Engineer: The target is a ribosomal subunit interface protein from Planctomycetota: MTLTILVRGVEGGAKLKELADKKFSSGLRRFEAVIRKATVKLEDETGPRKQTVDKVCTVELKLARGGELRVREVGDNFTGVINTALDRIKAALSRSVGRMKRGVGEG

The starting nanobody, numbered sequentially along its chain, is: AVQLQASGGGFVQPGGSLRLSCAASGFTKPIYVMGWFRQAPGKEREFVSAIEWIGGSTYYADSVKGRFTISRDNSKNTVYLQMNSLRAEDTATYYCAATDAISSSVSRRAYYEYWGQGTQVTVSS

Folding the sequences together gives this model.
């Protein structure tokens, strides 16, 4: 699988990219054969007039046999949203892999 | 092109009711969540309500619980907001929003990737 980490609008983003690369590389390892491409995008969408902090992690997986899975988490800090997004994409992957192994609908 | 078209706003007296509609078109991926935000002059856009397209789970801001009801019509790709017991502080432009991504962040503005133009709701004596 190909893993791409994109960081936008974040100062000191090299450390964040390294953290995300480590988390997703490790967390997606058992699904490597079924993932063709994984893209993780980390953004700070705290607006210019804001009182709110919106750190965003978007994960898009393109699966080896076709189809996509997409998760987008928003929160107060990047470590938190990365962990939540990883958990959610792994749950979605597990459901997708379970359907593929059972071969549901192959008449 | 993805389009969200909100309608149903208007003038109403305190205690009155309005029903907003938002029709979605142009999506190439299945919608996961649709919702409503509102913005009063000089304030930031705030969460009002959302509904998951699959399963129908609903979410409400504390300020509208018990007064507003969100619902959907699967056959029309449309979400509705029934607003009862309206108050002056409900006066705002109401925006429909949507996303095709899975999330636990349904009350966060940045979760929603597509936005309608808005419809004005004015509650005045």

Analyst: All structures and binding outcomes here come from prediction, and none is measured.

Engineer: What happens with Ile102→Leu, Arg108→Tyr and Ala110→Arg, all in the binder's CDR3 loop?

Analyst: Predicted affinity is far lower. In the starting design, Ile102 pairs its backbone with target Arg70 and Arg72, Arg108 forms salt bridges to target Asp54 and Asp76, and Ala110 rests against target Asp54 and Val74. The variant has no reliable placement, and no single swap can be blamed. The start remains the parent, the design we build on.

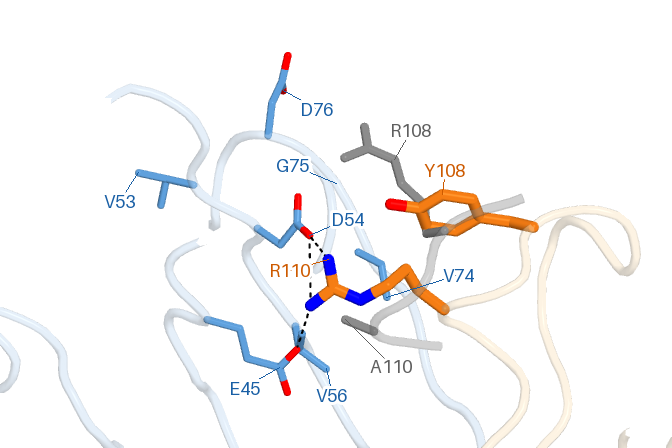
Ala110→Arg and Arg108→Tyr, with old side chains gray, new ones orange, and target residues including Asp54, Val74 and Asp76 blue. These views use one predicted model apiece and draw its polar contacts as dashes; the text counts only contacts that most of the models share.

Engineer: And Ile102→Leu alone?

Analyst: That is predicted to weaken binding, so it is dropped. Isoleucine touches target Val71 on a strand and Arg88 on a helix. Leucine branches farther from the backbone and may fit this parent less well, but its pose is too uncertain to tell.

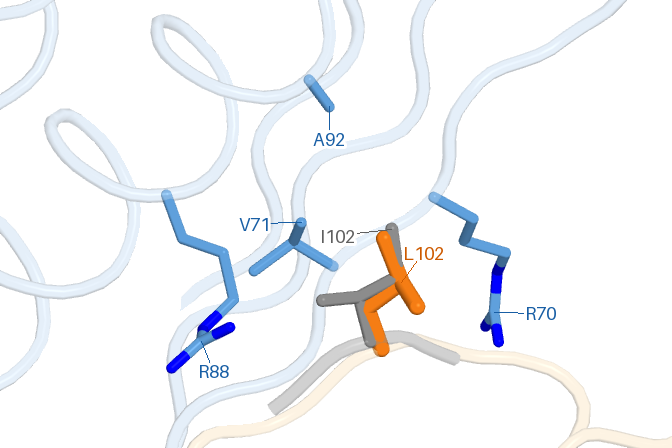
Ile102→Leu beside target Arg70, Val71 and Arg88.

Engineer: What about Thr99→Ser, near the start of CDR3?

Analyst: Predicted affinity is far higher, and this variant becomes the parent. Threonine only grazes target Arg70, and serine makes no lasting contact, so contacts don't explain the gain. Removing a methyl group may let the loop settle more comfortably.

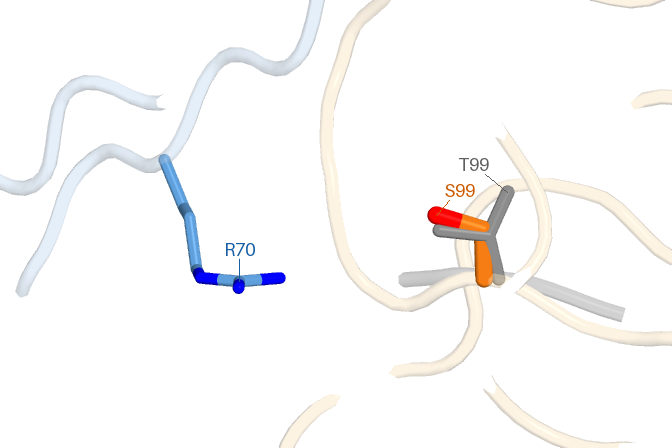
Thr99→Ser with target Arg70.

Engineer: Suppose we combine Glu52→Ile and Gly55→Ser in CDR2 with Ile102→Leu.

Analyst: Together they are predicted to be helpful, and all three carry forward. Neither CDR2 position steadily touches the target, before or after. Leu102 keeps the backbone pairing and the contact with target Val71, but loses target Arg88. That doesn't account for the gain, and no swap can be credited individually.

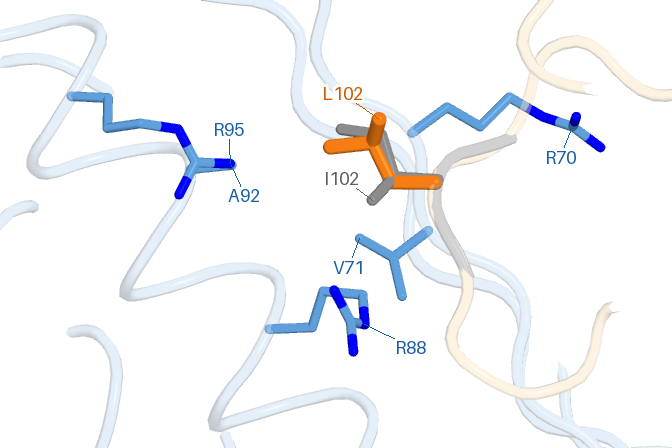
Ile102→Leu with target Arg70, Val71, Arg88 and Ala92.

Engineer: How about Lys29→Ser in CDR1, with Ser104→Thr and Tyr111→Phe in CDR3?

Analyst: The set is predicted to be harmful, so the parent stays. Thr104 still hydrogen-bonds to target Glu73, and Phe111 still lies against target Arg72. Ser29, however, gives up lysine's salt bridges to target Glu60 and Glu68, a plausible cause that this variant doesn't isolate.

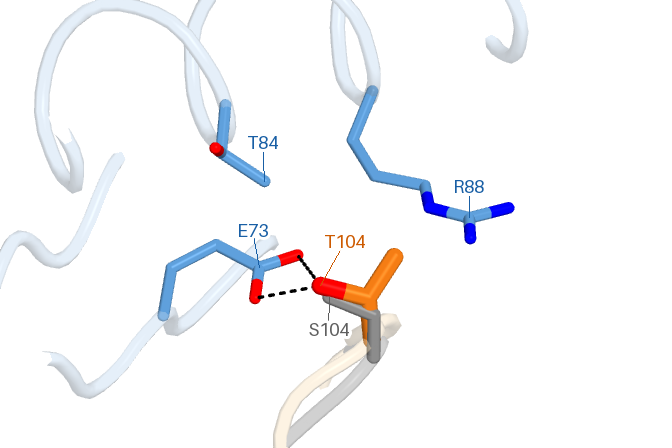
Ser104→Thr near target Glu73, Thr84 and Arg88.

Engineer: What does Ala110→Arg do by itself?

Analyst: Predicted affinity is about the same, and alanine stays. Arginine keeps alanine's contacts with target Asp54, Arg72 and Val74, reaches target Glu45 and Val56, and bonds to the Asp54 backbone. Meanwhile, binder Arg108 loses its hydrogen bond to target Val53. There seems to be room for a long side chain, without net benefit.

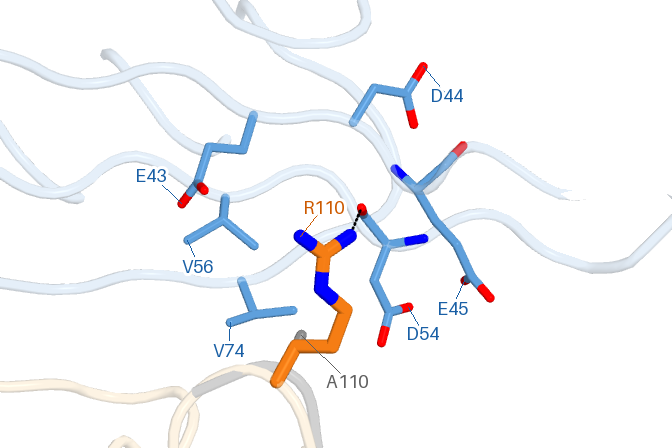
Ala110→Arg among target Glu45, Asp54, Val56 and Val74.

Engineer: And Arg108→Tyr on its own?

Analyst: It is predicted to be harmless, though no improvement, so the parent is unchanged. The salt bridges to target Asp54 and Asp76 disappear, as does the bond to target Val53, while tyrosine lies against target Val74 and Gly75. Positive charge therefore looks dispensable here.

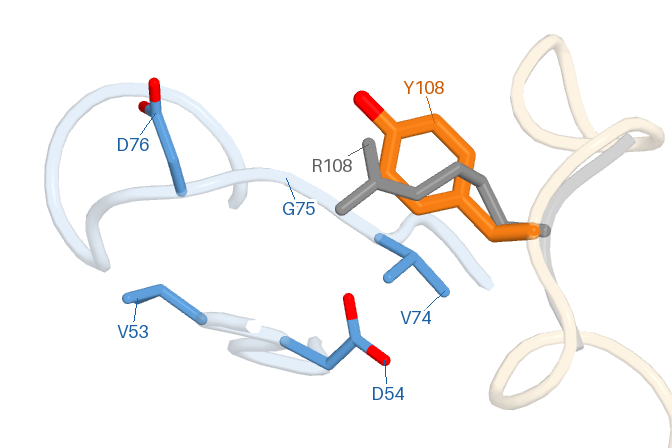
Arg108→Tyr with target Asp54, Val74, Gly75 and Asp76.

Engineer: What comes of Ser99→Gln, Ala101→Trp and Glu113→Gln in CDR3?

Analyst: They are predicted to weaken binding greatly and are discarded. The parent's Ala101 nestles against target Arg70, Val71 and Arg72, and its Glu113 pairs with both arginines. Tryptophan could crowd that strand, and Gln113 removes a complementary charge, but there is no dependable pose to confirm either explanation.

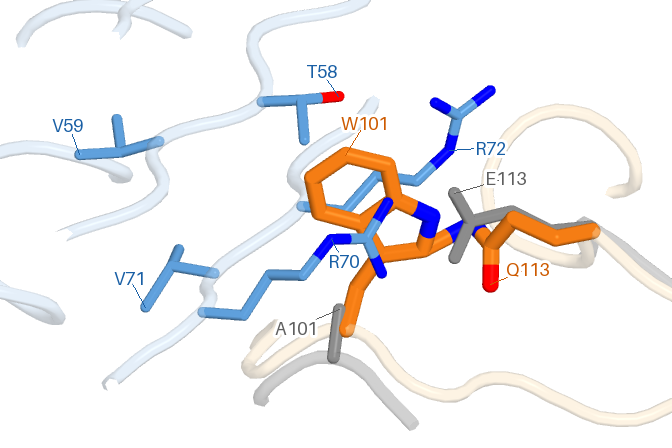
Ala101→Trp and Glu113→Gln overlaid on the parent's pose, with target Arg70, Val71 and Arg72.

Engineer: What if we make Arg108→Gly?

Analyst: Predicted affinity is much lower, so arginine stays. Glycine holds none of arginine's contacts, and binder Ser105 also loses its hydrogen bonds to target Glu73 and Val74. Since tyrosine is tolerated, I infer that this position needs bulk against target Val74, or that glycine makes the loop too flexible.

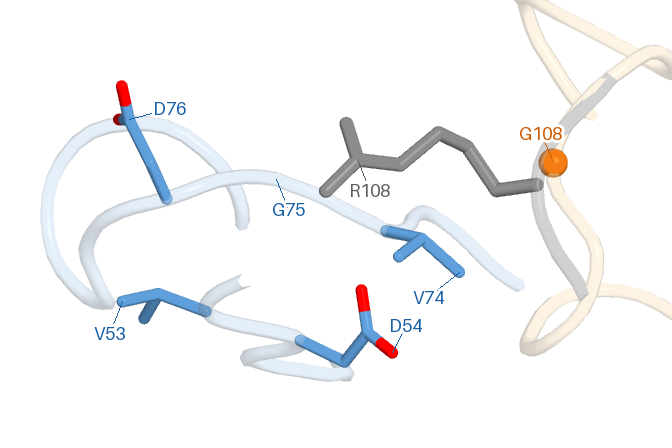
Arg108→Gly with target Val53, Asp54, Val74 and Asp76.

Engineer: How do Leu102→Val, Ser104→Arg and Ser105→Ala fare together?

Analyst: This CDR3 variant is predicted to be very harmful and is set aside. Val102 preserves leucine's contacts. Arg104 loses serine's side-chain bond to target Glu73 and brings positive charge near target Arg88, while Ala105 loses hydrogen bonds to target Glu73 and Val74. Repulsion and lost bonds may both contribute.

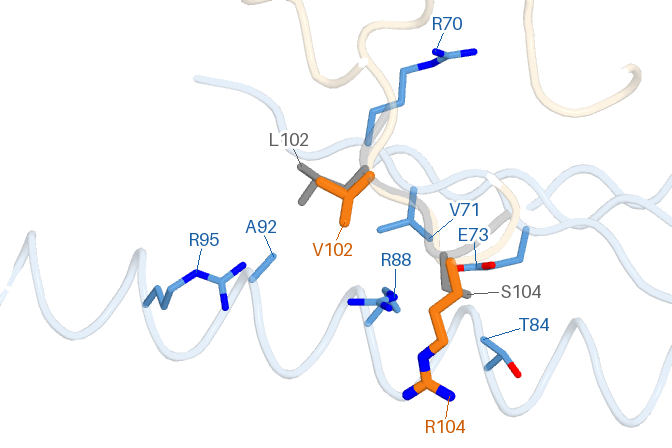
Leu102→Val and Ser104→Arg near target Val71, Glu73 and Arg88.

Engineer: Over in CDR2, what about Trp53→Met?

Analyst: Predicted affinity hardly moves, and tryptophan is retained. Neither side chain has a stable contact with the target, which may explain the tolerance. Binder Leu102 picks up a contact with target Arg88, to no evident advantage.

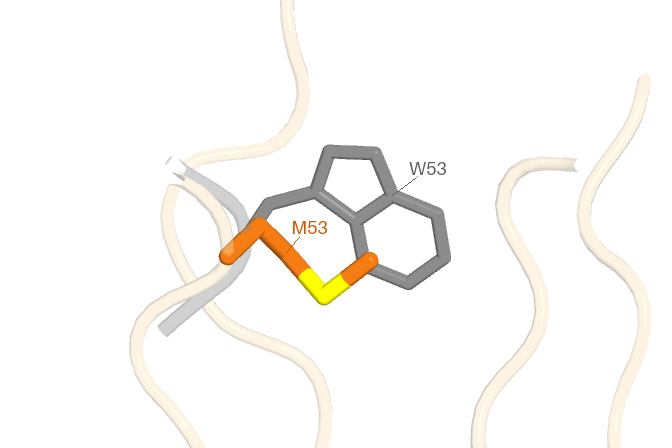
Trp53→Met, with no target residue near enough to draw.

Engineer: Consider Ala101→Asp, Ser103→Thr and Arg108→Phe in CDR3.

Analyst: Predicted affinity is far lower, leaving the parent in place. Its Ala101 sits against the target strand, Ser103 bonds to target Arg72 and Glu73, and Arg108 bridges the two target aspartates. The variant can't be placed reliably. Since tyrosine is tolerated at 108, I suspect the extra bulk or charge at 101 and 103.

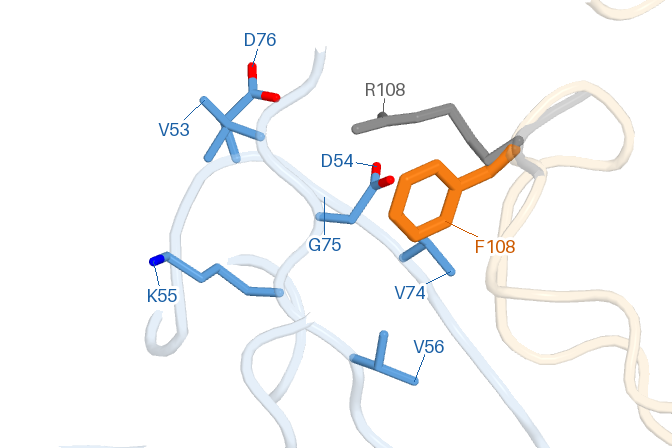
Arg108→Phe overlaid on the parent's pose, with target Asp54, Val74 and Asp76.

Engineer: What does the single swap Ser104→Lys do?

Analyst: It is predicted to weaken binding, despite some added contacts elsewhere in CDR3, and serine stays. The backbone still bonds to target Glu73, but the side-chain bond is gone, and lysine lies against the positive target Arg88. Arginine at 104 does likewise, suggesting that a small hydroxyl suits this spot better than positive charge.

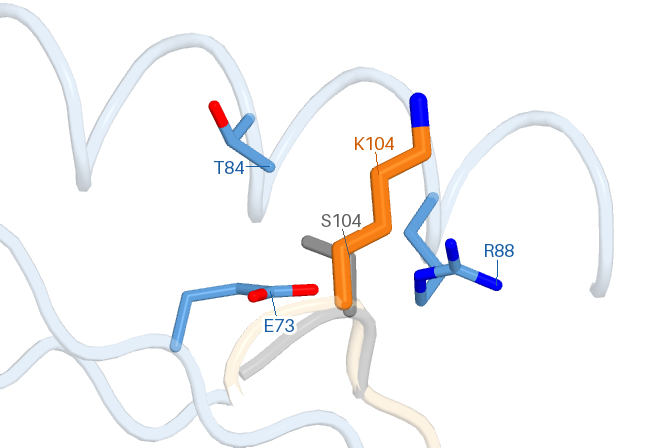
Ser104→Lys beside target Glu73, Thr84 and Arg88.

Engineer: And Ser105→Arg with Ala110→Ile and Glu113→Gln?

Analyst: That combination is predicted to be severely harmful and isn't kept. It removes a hydroxyl that bonds to target Glu73, puts a branched side chain where alanine meets target Asp54 and Val74, and neutralizes the partner of target Arg70 and Arg72. With no trustworthy pose, the cause is unresolved.

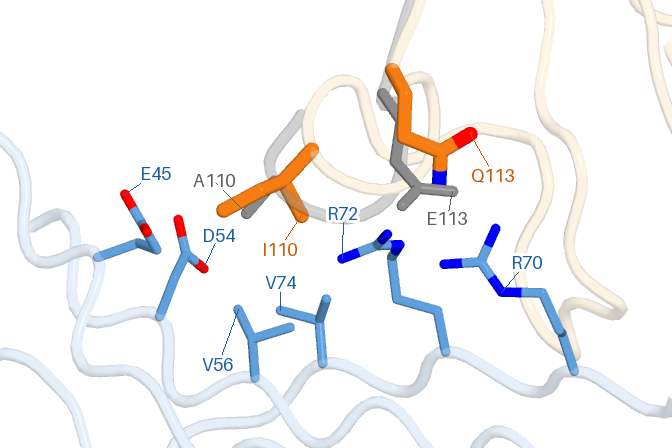
Ala110→Ile and Glu113→Gln with target Asp54, Arg70, Arg72 and Val74.

Engineer: How does Tyr111→Leu compare with the parent?

Analyst: Predicted affinity is essentially level, so tyrosine remains. Leucine still leans on target Arg72, although the backbone hydrogen bond to it is lost. Binder Leu102 and Arg108 gain contacts with target Arg88 and Gly75, respectively. An aromatic ring appears optional.

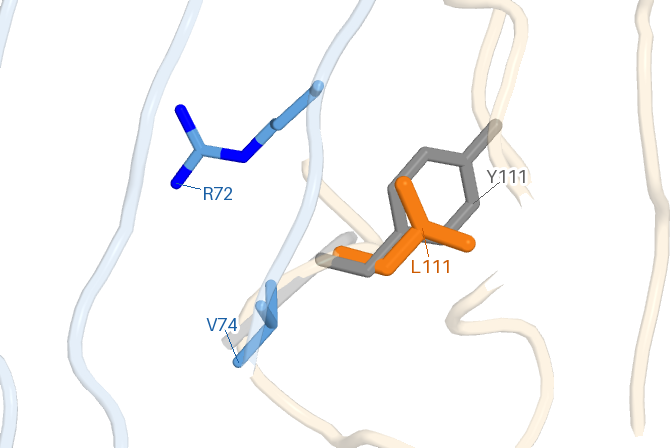
Tyr111→Leu beside target Arg72 and Val74.

Engineer: What do Lys29→Arg, Ala101→Ser and Ser103→Arg do together?

Analyst: Predicted affinity is much lower, and none is kept. Arg29 retains the charge that pairs with target Glu60 and Glu68 in the parent, but Ser101 adds polarity where alanine meets the target strand, and Arg103 replaces a compact partner of target Arg72 and Glu73. Crowding is plausible, though the pose is uncertain.

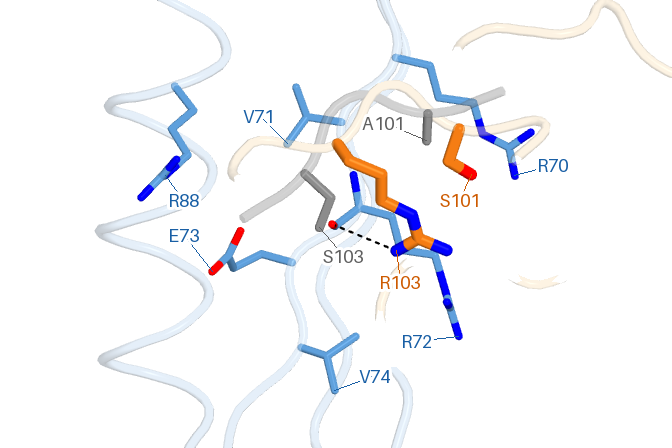
Ser103→Arg and Ala101→Ser with target Arg70, Val71, Arg72 and Glu73.

Engineer: What about Ser105→Ala alone?

Analyst: It is predicted to be harmless, but brings no gain and isn't adopted. Alanine still touches target Val74 while losing the hydrogen bonds to target Glu73 and the Val74 backbone. Those bonds seem expendable, so their loss alone probably doesn't explain the Arg108→Gly result.

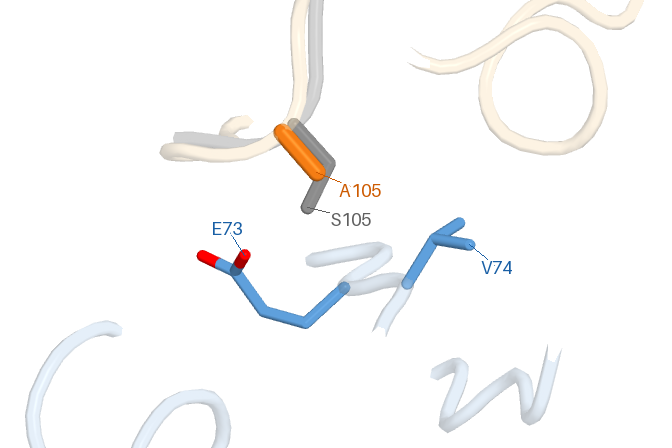
Ser105→Ala beside target Glu73 and Val74.

Engineer: And Glu113→Phe?

Analyst: Predicted affinity is lower, and glutamate stays. The ring rests against target Arg70 and Arg72 but cannot form salt bridges with them. Binder Ala101 also loses touch with Arg72. New contacts elsewhere, including a backbone bond from framework Gly42 to target Arg49, apparently don't compensate, suggesting that negative charge matters here.

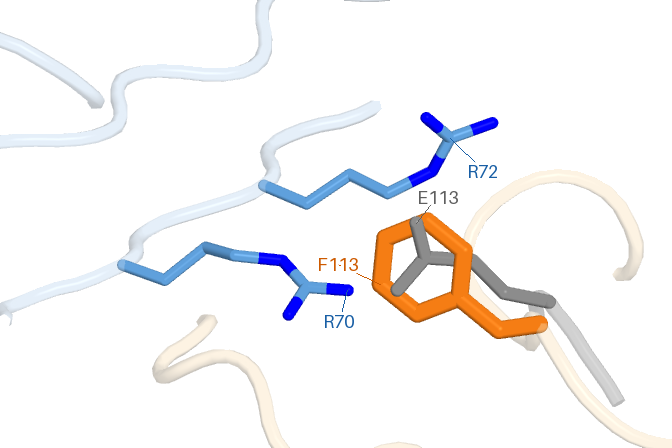
Glu113→Phe with target Arg70 and Arg72.

Engineer: What follows from Ala101→Val, Ser103→Val and Ser104→Gln?

Analyst: They are predicted to weaken binding sharply, and the parent stands. Val101 adds bulk where alanine meets the target strand, Val103 lacks the hydroxyl that bonds to target Arg72 and Glu73, and Gln104 lengthens another partner of Glu73. No credible pose emerges to separate these effects.

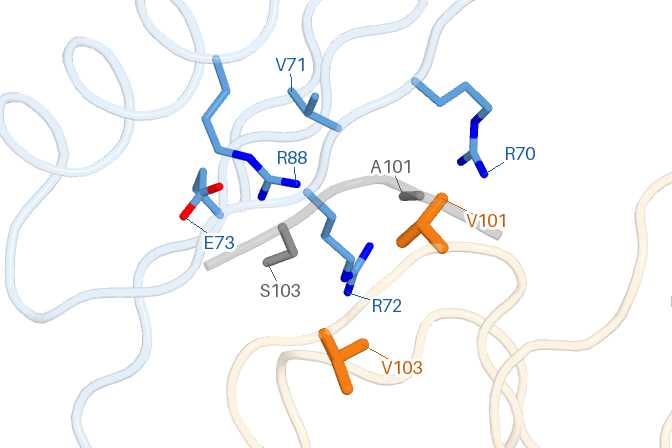
Ala101→Val and Ser103→Val with target Arg70, Val71, Arg72 and Glu73.

Engineer: Which design is best overall?

Analyst: The one carrying Glu52→Ile, Gly55→Ser, Thr99→Ser and Ile102→Leu, with predicted affinity far higher than the start: AVQLQASGGGFVQPGGSLRLSCAASGFTKPIYVMGWFRQAPGKEREFVSAIIWISGSTYYADSVKGRFTISRDNSKNTVYLQMNSLRAEDTATYYCAASDALSSSVSRRAYYEYWGQGTQVTVSS

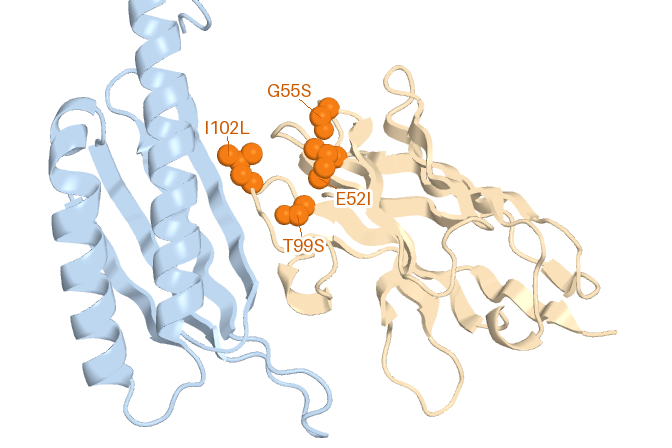
The final complex, with the target pale blue, the binder pale orange and the changed side chains as orange spheres.

Engineer: What does this target want from a binder?

Analyst: The predictions favor a CDR3 that pairs its backbone at 102 with the target strand at Arg70 and Arg72, with serine at 99. They favor an acid at 113 facing those arginines, a large side chain at 108 against target Val74, and a small hydroxyl at 104 for target Glu73. The binder's small Ala101 and Ser103, and its Lys29 facing target Glu60 and Glu68, also look worth keeping, though they change only in combinations. Binder positions 53, 105, 110 and 111 allow some variation. The things to avoid are glycine at 108, positive charge at 104, loss of the acid at 113 and, less certainly, bulk at 101 or 103.